Side-chain edits to a minibinder against a DUF600 domain-containing protein

Target, a DUF600 domain-containing protein from Pseudomonadota: MSIEQQVRILNSLTQIMHDSAAGNYDEMCCEFEYEAYDGGWSVGSKYSFILGGVTVSELLDDPEDNASDFVHELHELMKSHTGGDWKKFVLSIDPNGKANTKFIY

Starting binder, 86 residues: MKKEKKENEGDYYVLTILILRKGKPVALIEIYQDASLFDDVDEEEILEIIDKFFDRAMSKAEKYIEENGADTVKLSLRPLTKEVKQ

This is the structural model for those sequences.
Amino acid sequence: MSIEQQVRILNSLTQIMHDSAAGNYDEMCCEFEYEAYDGGWSVGSKYSFILGGVTVSELLDDPEDNASDFVHELHELMKSHTGGDWKKFVLSIDPNGKANTKFIY
Amino acid sequence: MKKEKKENEGDYYVLTILILRKGKPVALIEIYQDASLFDDVDEEEILEIIDKFFDRAMSKAEKYIEENGADTVKLSLRPLTKEVKQ
């Protein structure tokens, strides 16, 4: 249940990243930073992709701010189920199309 | 005639901080704050809440500027009503 929800969220974030490069990338990476406070939260993002040996830094193509909602949801889910309180998480797609995650506490 | 907020809606203020270097975006920060903090408060209290909100924003911006070598920061503040999904 919790794992299934995490996979759904990660797939949704990956799709936003994919669409932000118009599906045209060799690899891509987004670093998300999260902070919770009384009455709110914040999400920082740094997105880039590599195409033809060139690194391109851009904003996610996310006009409805869905990525921020997904990052918030992921953090709440993991905190409630594991007790972890990560501050950053890095989602990347390597040249073989493999998704990788790294959580930084 | 009374307009009631739907049970499934939450009101927020969102401050967006766009970090640029040489005209290119390098980071985006979105800071969400529950709008209910402005309920039943006087003008002085509103200003204090706004000051804290912007202080948090500037602290985050300074960190990103330092980490990324950014030269420009753009801020915008907007209201947002989100549908709360079950």
């Amino acid at each position: 249940m919790s794992i299934e929800q995490q996979v759904r969220i990660l797939n949704s974030l990956t799709q936003i990243m994919h669409d932000s490069a118009a599906g045209n990338y060799d690899e891509m990476c987004c670093e998300f930073e999260y902070e919770a406070y009384d009455g709110g939260w914040s999400v920082g993002s740094k997105y880039s992709f590599i195409l033809g040996g060139v690194t391109v830094s851009e904003l996610l193509d996310d006009p409805e701010d869905n990525a921020s909602d997904f990052v918030h949801e992921l953090h709440e889910l993991m905190k409630s189920h594991t007790g972890g309180d990560w501050k950053k998480f890095v989602l990347s797609i390597d040249p073989n199309g493999k998704a990788n995650t790294k959580f930084i506490y | 005639m009374k307009k009631e907020k739907k049970e499934n809606e939450g009101d927020y203020y969102v401050l967006t901080i766009l970090i640029l270097r040489k005209g290119k975006p390098v980071a985006l920060i979105e800071i969400y704050q529950d709008a209910s903090l402005f309920d039943d408060v006087d003008e002085e209290e509103i200003l204090e809440i706004i000051d804290k909100f912007f202080d948090r924003a500037m602290s985050k911006a300074e960190k990103y500027i330092e980490e990324n070598g950014a030269d420009t920061v753009k801020l915008s503040l907007r209201p947002l009503t989100k549908e709360v999904k079950q």

The site centers on an exposed target strand, Trp41 to Lys46, which pairs with the binder's second strand. The binder's helix faces target Glu33, Glu35 and Tyr37, while its third strand faces target Asp65 and Asp69. All structures and binding effects are predicted computationally rather than measured. Each design edits the best binder so far, called the reference, and is compared with it. Target residues are identified as such; all others are the binder's.

Design 1 makes p.Tyr32Phe in the second strand, where tyrosine packs on target Trp41 and Ser68 and hydrogen-bonds through its backbone to target Tyr37 and Trp41. Against the reference, the variant ties on predicted affinity. Phenylalanine keeps these contacts, so the hydroxyl seems dispensable here.

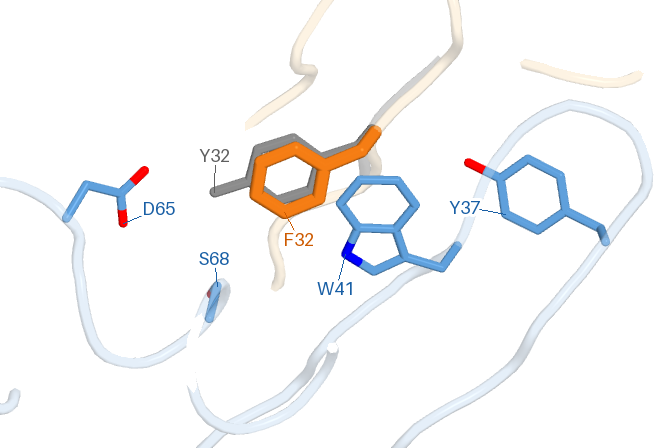
The p.Tyr32Phe edit (old side chain gray, new orange) with target Tyr37, Trp41, Asp65 and Ser68 (blue). Throughout, dashed lines are the polar contacts of just the one model drawn; the text goes by what most predictions agree on, which may be fewer bonds.

Design 2 pairs p.Asp34Asn with p.Arg78Gln. Asp34 meets target Gly39 through backbone bonding and packing; Arg78, in the third strand, forms a salt bridge with target Asp65. If both edits are made, binding is predicted to be comparable. Asn34 preserves its contacts, while Gln78 loses the bridge. New hydrogen bonds from Tyr32 to target Asp65 and Ser68 may compensate.

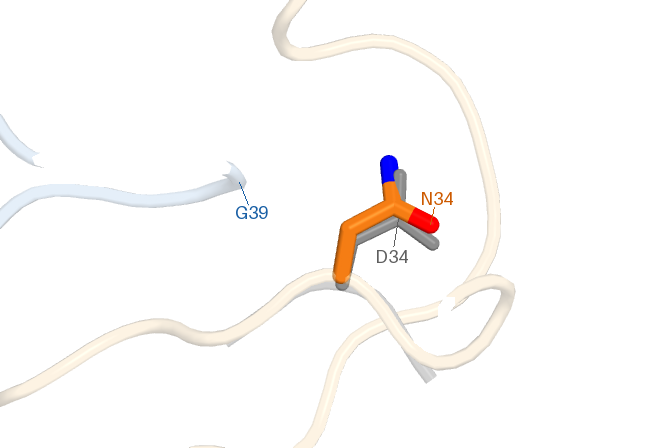
The p.Asp34Asn edit beside target Gly39.

Design 3 makes p.Glu30Arg. This second-strand glutamate pairs with the backbone of target Val43, hydrogen-bonds to target Ser68 and lies against the like-charged target Asp65. Assuming the binder acquires arginine, the modelled complex is about as stable as before. A salt bridge replaces the repulsion, but the serine bond disappears, perhaps offsetting the gain.

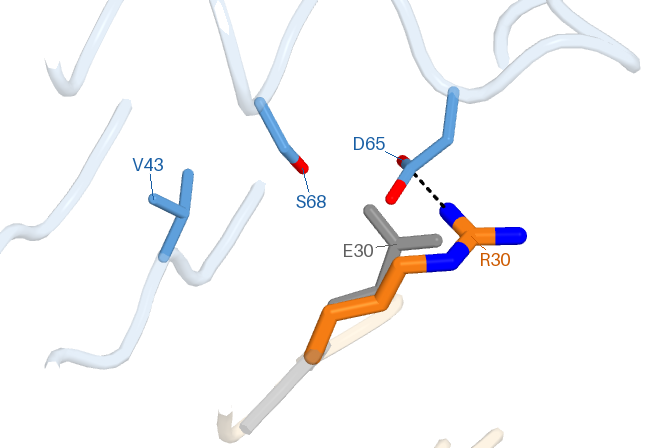
The p.Glu30Arg edit with target Val43, Asp65 and Ser68.

Design 4 combines p.Tyr12Phe, p.Tyr32Lys and p.Glu67Lys. Both tyrosines, in the first and second strands, pack on target Trp41; helical Glu67 has no steady partner. This variant loses heavily on predicted affinity. No reliable binding arrangement emerges, so new contacts cannot be described. Losing the ring at position 32 is one plausible cause.

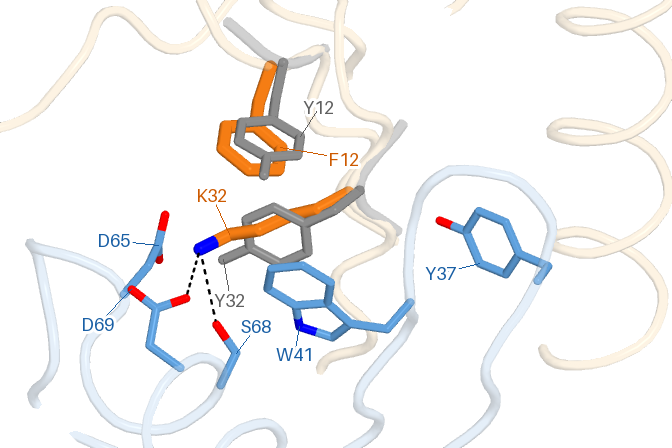
The p.Tyr32Lys and p.Tyr12Phe edits with target Tyr37, Trp41, Asp65, Ser68 and Asp69.

Design 5 makes p.Ile65Ala at a helix position with no lasting target contact. With this edit, binding is likely to be better, and the design becomes the reference. Alanine also stays off the target, but Tyr64 now packs on target Gly44, while Leu18 leaves target Leu59 and Asn68 loses its bond to target Lys46. The smaller, helix-favoring residue may let the helix settle differently, though the contacts do not clearly explain the gain.

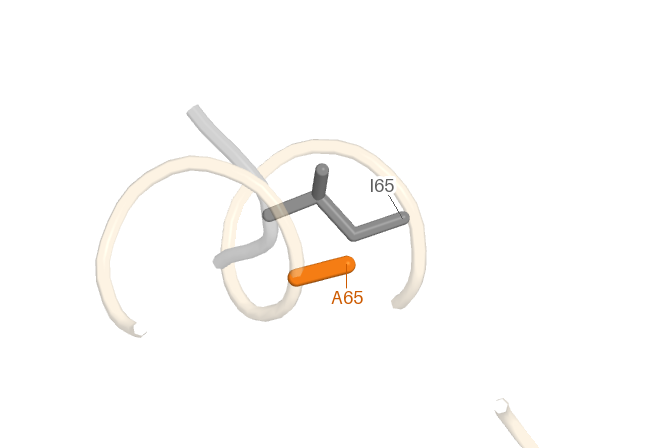
The p.Ile65Ala edit, with no target residue near enough to draw.

Design 6 combines p.Leu28Glu, p.Leu37Glu and p.Lys85Arg. Leu28 pairs with the backbone of target Ser45; in the loops, Leu37 grazes target Gly39 and Lys85 has no steady partner. With these edits the complex is expected to be more stable, and all three enter the reference. Glu28 keeps the pairing despite lying near the like-charged target Asp65, Glu37 packs on target Gly39, and Arg85 brushes target Leu77. Lys82 gains packing on target Trp41, though Lys60 leaves target Ser42. The added packing may help, but no edit can be singled out.

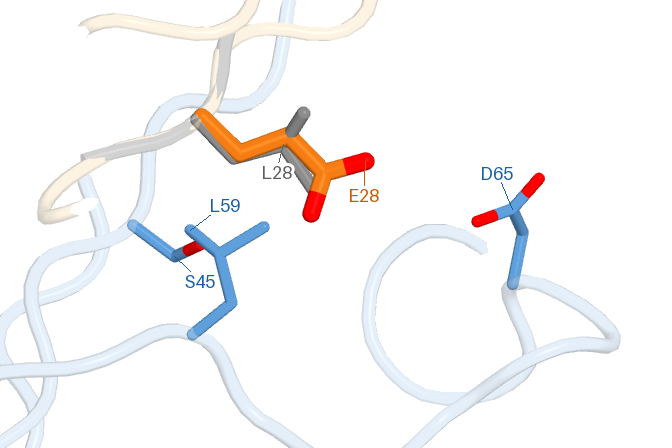
The p.Leu28Glu edit with target Ser45, Leu59 and Asp65.

Design 7 makes p.Arg56Gln and p.Glu67Ser in the helix. Arg56 rests on target Tyr37, whereas Glu67 lacks a partner. The variant falls far behind the reference in predicted affinity. Gln56 still packs on the tyrosine and Ser67 skims target Lys46, but Tyr32, Asp34 and Lys82 each lose an interaction. Glutamine cannot offer the ring a positive charge, and serine favors helices less; either could matter.

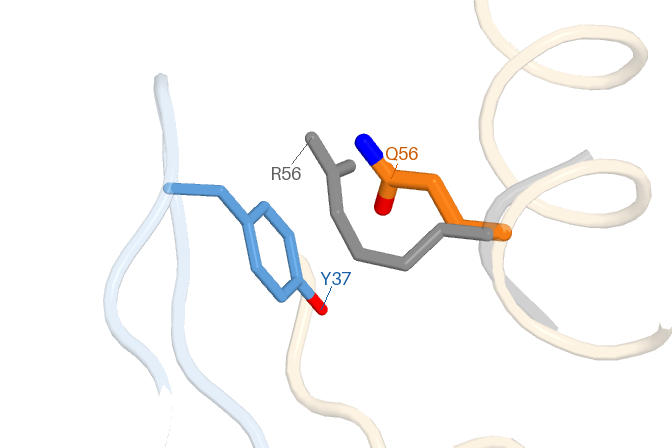
The p.Arg56Gln edit beside target Tyr37.

Design 8 combines p.Lys24Ser, p.Glu30Arg and p.Glu37Gly. Second-strand Lys24 bonds to the backbone of target Ser57 and packs on target Glu58; Glu30 lies against target Asp65, and Glu37 against target Gly39. If these edits are made, binding is likely to be much poorer. The binder shifts, Ser24 and Gly37 lose contact, and Arg30 bridges to target Glu33. Since arginine alone was tolerated earlier, shortening the other side chains is the likelier cause.

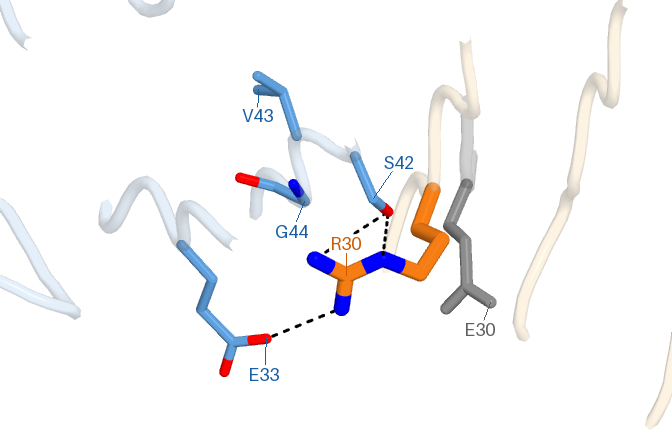
The p.Glu30Arg edit with target Glu33, Ser42, Val43 and Gly44, the old binder overlaid on the new pose.

Design 9 makes p.Tyr32Leu. In the current reference, this tyrosine packs on target Trp41 and hydrogen-bonds to target Ser68. Assuming the binder acquires leucine, the modelled complex is less stable. The backbone bonds and tryptophan contact survive, but the serine bond does not. Given the earlier tie with phenylalanine, a flat aromatic ring probably fits here better than a branched chain.

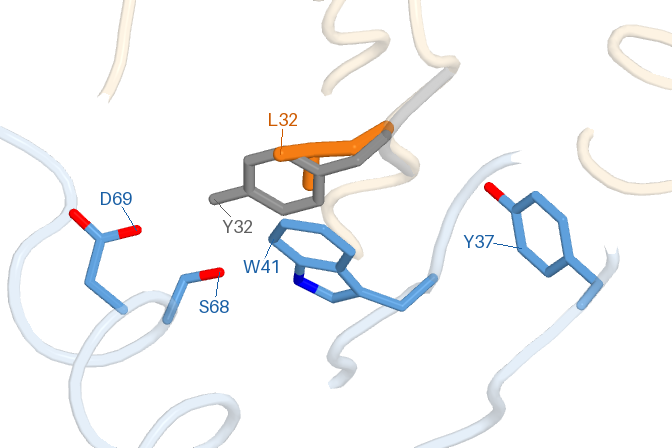
The p.Tyr32Leu edit with target Tyr37, Trp41, Ser68 and Asp69.

Design 10 combines p.Glu30Arg, p.Lys60Thr and p.Tyr64Phe. Glu30 adjoins target Asp65; on the helix, Lys60 bridges to target Glu35, and Tyr64 hydrogen-bonds to target Glu33 and packs on target Gly44. The variant loses by a wide margin on predicted affinity. The binder docks differently, with Arg30 at target Glu33, Thr60 at target Asp65 and Phe64 on target Trp41. Removing both charge and hydroxyl probably frees the helix from the target glutamates.

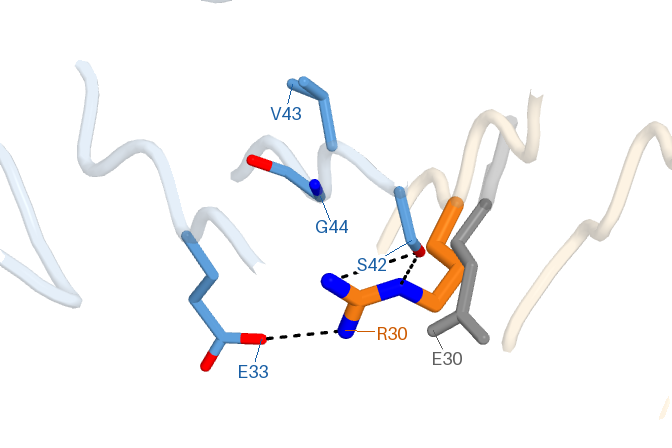
The p.Glu30Arg edit with target Glu33, Ser42, Val43 and Gly44, the old binder superposed on the new pose.

Design 11 makes p.Arg78Ile and p.Lys82Tyr in the third strand. The original residues bridge to target Asp65 and Asp69, respectively, and Lys82 also packs on target Trp41. With both edits, binding is expected to be far poorer. Neither replacement holds a target contact. Losing Arg78 was tolerated in design 2, which suggests that Lys82, or some positive charge on this strand, matters more.

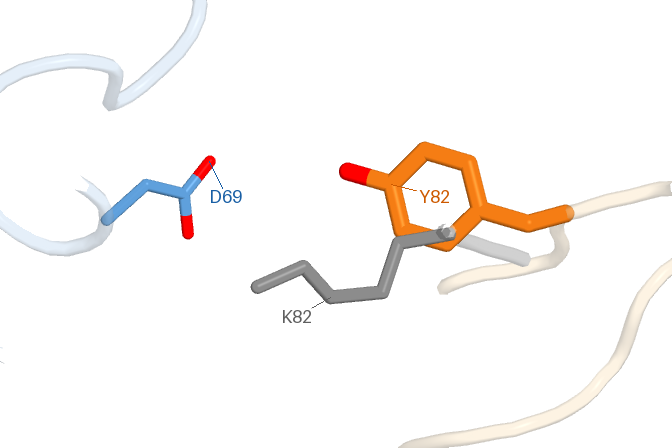
The p.Lys82Tyr edit near target Asp69, the old binder overlaid on the new pose.

Design 12 makes p.Lys24Arg and p.Ile29Leu in the second strand. Lys24 engages target Ser57 and Glu58, and Ile29 covers target Gly44. With these substitutions, the complex is predicted to be less stable. Arg24 finds no steady partner, and Leu29 only grazes target Val43 and Gly44. Shape seems important, since charge and hydrophobicity are conserved; β-branched isoleucine also suits strands better.

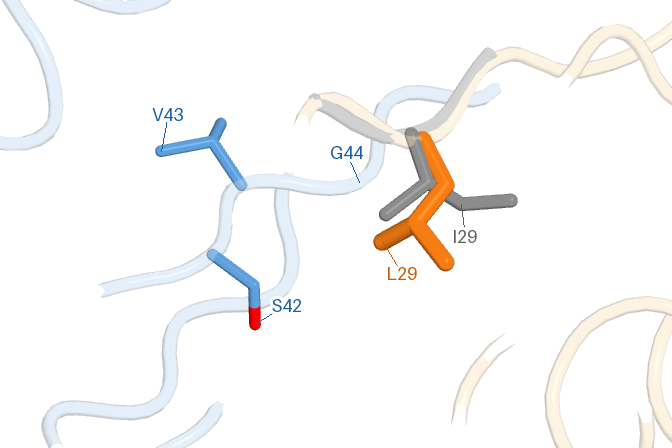
The p.Ile29Leu edit with target Ser42, Val43 and Gly44.

Design 13 pairs p.Glu30Lys with p.Lys63Arg. Glu30 still faces target Asp65, and helical Lys63 bridges to target Glu33. The variant wins on predicted affinity and becomes the reference. Lys30 forms a salt bridge with the aspartate, and Arg63 keeps the glutamate bridge despite nearing target Lys88. Arg85 gains a bridge to target Glu73, and Lys60 returns to target Ser42. Better charge matching may contribute, but Arg30 made the same bridge and only tied, so charge reversal alone cannot be credited.

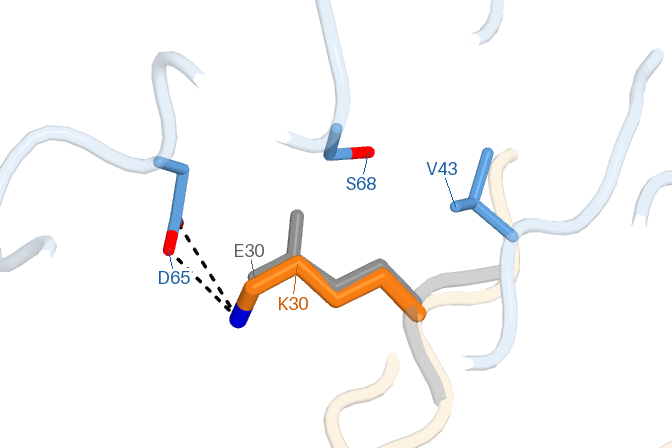
The p.Glu30Lys edit with target Val43, Asp65 and Ser68.

Design 14 makes p.Tyr12Lys and p.Asn68Met. Tyr12 packs on target Trp41, while helical Asn68 lightly touches target Lys46. If both are replaced, binding is likely to be much poorer. The binder adopts another orientation in which neither new residue holds the target. Loss of aromatic packing on the tryptophan is a plausible, unisolated cause.

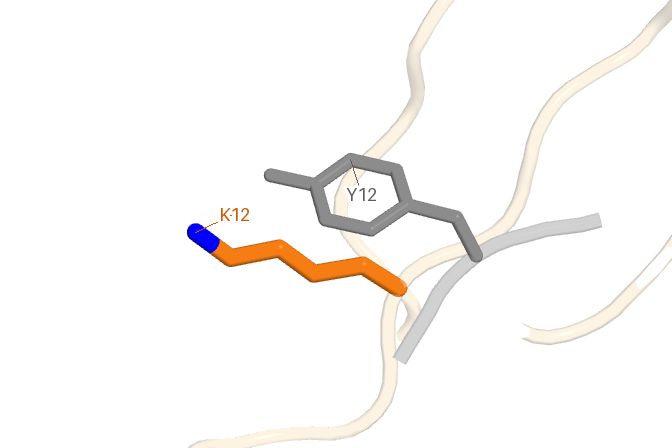
The p.Tyr12Lys edit, the old binder overlaid on the new pose, with no target residue near enough to draw.

Design 15 makes p.Ile31His and p.Gln33Leu in the second strand. Ile31 packs on target Tyr37 and Ser42, and Gln33 bonds to the backbone of target Gly39. Assuming the binder acquires both, the modelled complex is about as stable as before. His31 retains only the serine contact, and Leu33 packs on the glycine instead of bonding to it. These positions appear fairly tolerant, although opposing effects could cancel.

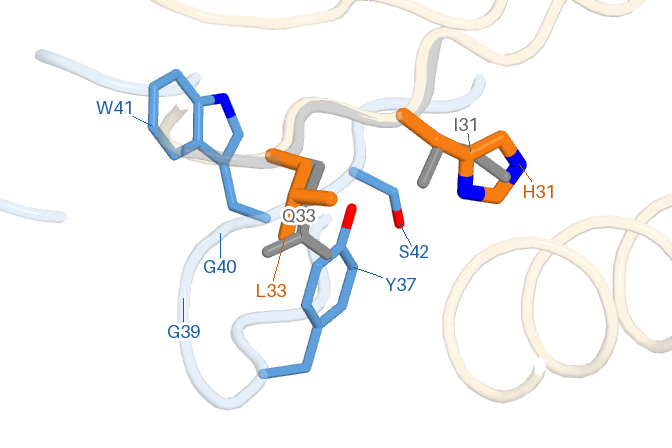
The p.Ile31His and p.Gln33Leu edits with target Tyr37, Gly39, Gly40, Trp41 and Ser42.

Design 16 combines p.Val26Leu, p.Ala27Tyr and p.Glu28Arg along the same strand. Val26 packs on target Ser57, Ala27 brushes target Ser45, Lys46 and Leu59, and Glu28 pairs with target Ser45. Against the reference, the variant loses on predicted affinity. Leu26 leaves its serine, Tyr27 packs on target Gly44 to Lys46, and Arg28 reaches target Leu59 and Leu60. Tyr32, Tyr64 and Lys82 each lose an interaction, suggesting that the added bulk disturbs the fit.

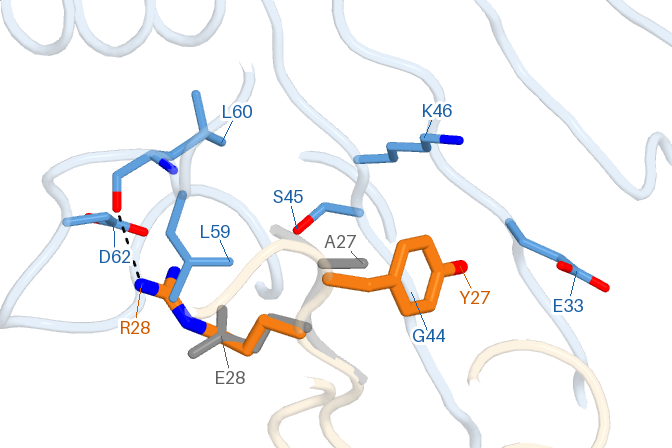
The p.Glu28Arg and p.Ala27Tyr edits with target Glu33, Gly44, Ser45, Lys46, Leu59, Leu60 and Asp62.

Design 17 pairs p.Gln33Leu with p.Phe53Tyr. Gln33 bonds to target Gly39; helical Phe53 has no steady target contact. With these edits, binding is expected to be far poorer. The binder shifts, both new residues pack on target Leu59, and Ile29 and Tyr32 lose interactions. Because Leu33 was tolerated in design 15, the added hydroxyl at position 53 is suspect, perhaps through disturbing the binder's own packing.

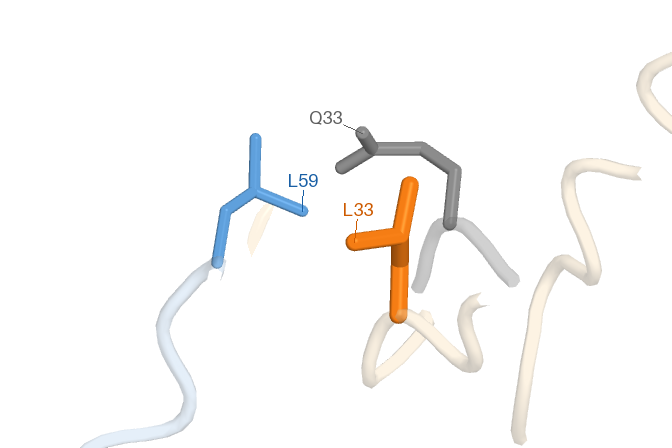
The p.Gln33Leu edit beside target Leu59, the old binder overlaid on the new pose.

The best binder overall is design 13, carrying p.Leu28Glu, p.Glu30Lys, p.Leu37Glu, p.Lys63Arg, p.Ile65Ala and p.Lys85Arg. It is predicted to bind far better than the starting binder, with a confidently modelled interface.

Final binder: MKKEKKENEGDYYVLTILILRKGKPVAEIKIYQDASEFDDVDEEEILEIIDKFFDRAMSKAERYAEENGADTVKLSLRPLTKEVRQ

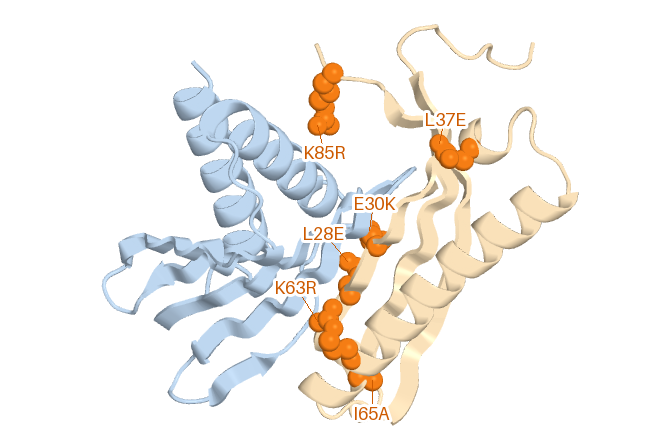
The final complex, target pale blue and binder pale orange, with side chains that differ from the start as orange spheres.

The predictions favor a binder whose residues 28 to 34 pair with the target backbone from Ser45 to Gly39, with isoleucine at 29 over target Gly44 and aromatic rings at 12 and 32 against target Trp41. Around this core, they favor positive side chains facing the target's acids: Lys30 and Arg78 at target Asp65, Lys82 at target Asp69, Arg85 at target Glu73, Lys60 at target Glu35 and Arg63 at target Glu33. Lys24, Glu37, Arg56 and Tyr64 appear worth keeping, along with a small residue at 65, while positions 31, 33 and 34 seem more permissive.

The predictions disfavor replacing the rings beside target Trp41 with nonaromatic residues, stripping positive charge from the helix or from both 78 and 82, enlarging residues 26 to 28 together, and possibly adding a hydroxyl at 53. Most of these preferences come from combined edits, so they are firmer for groups of positions than for any one residue.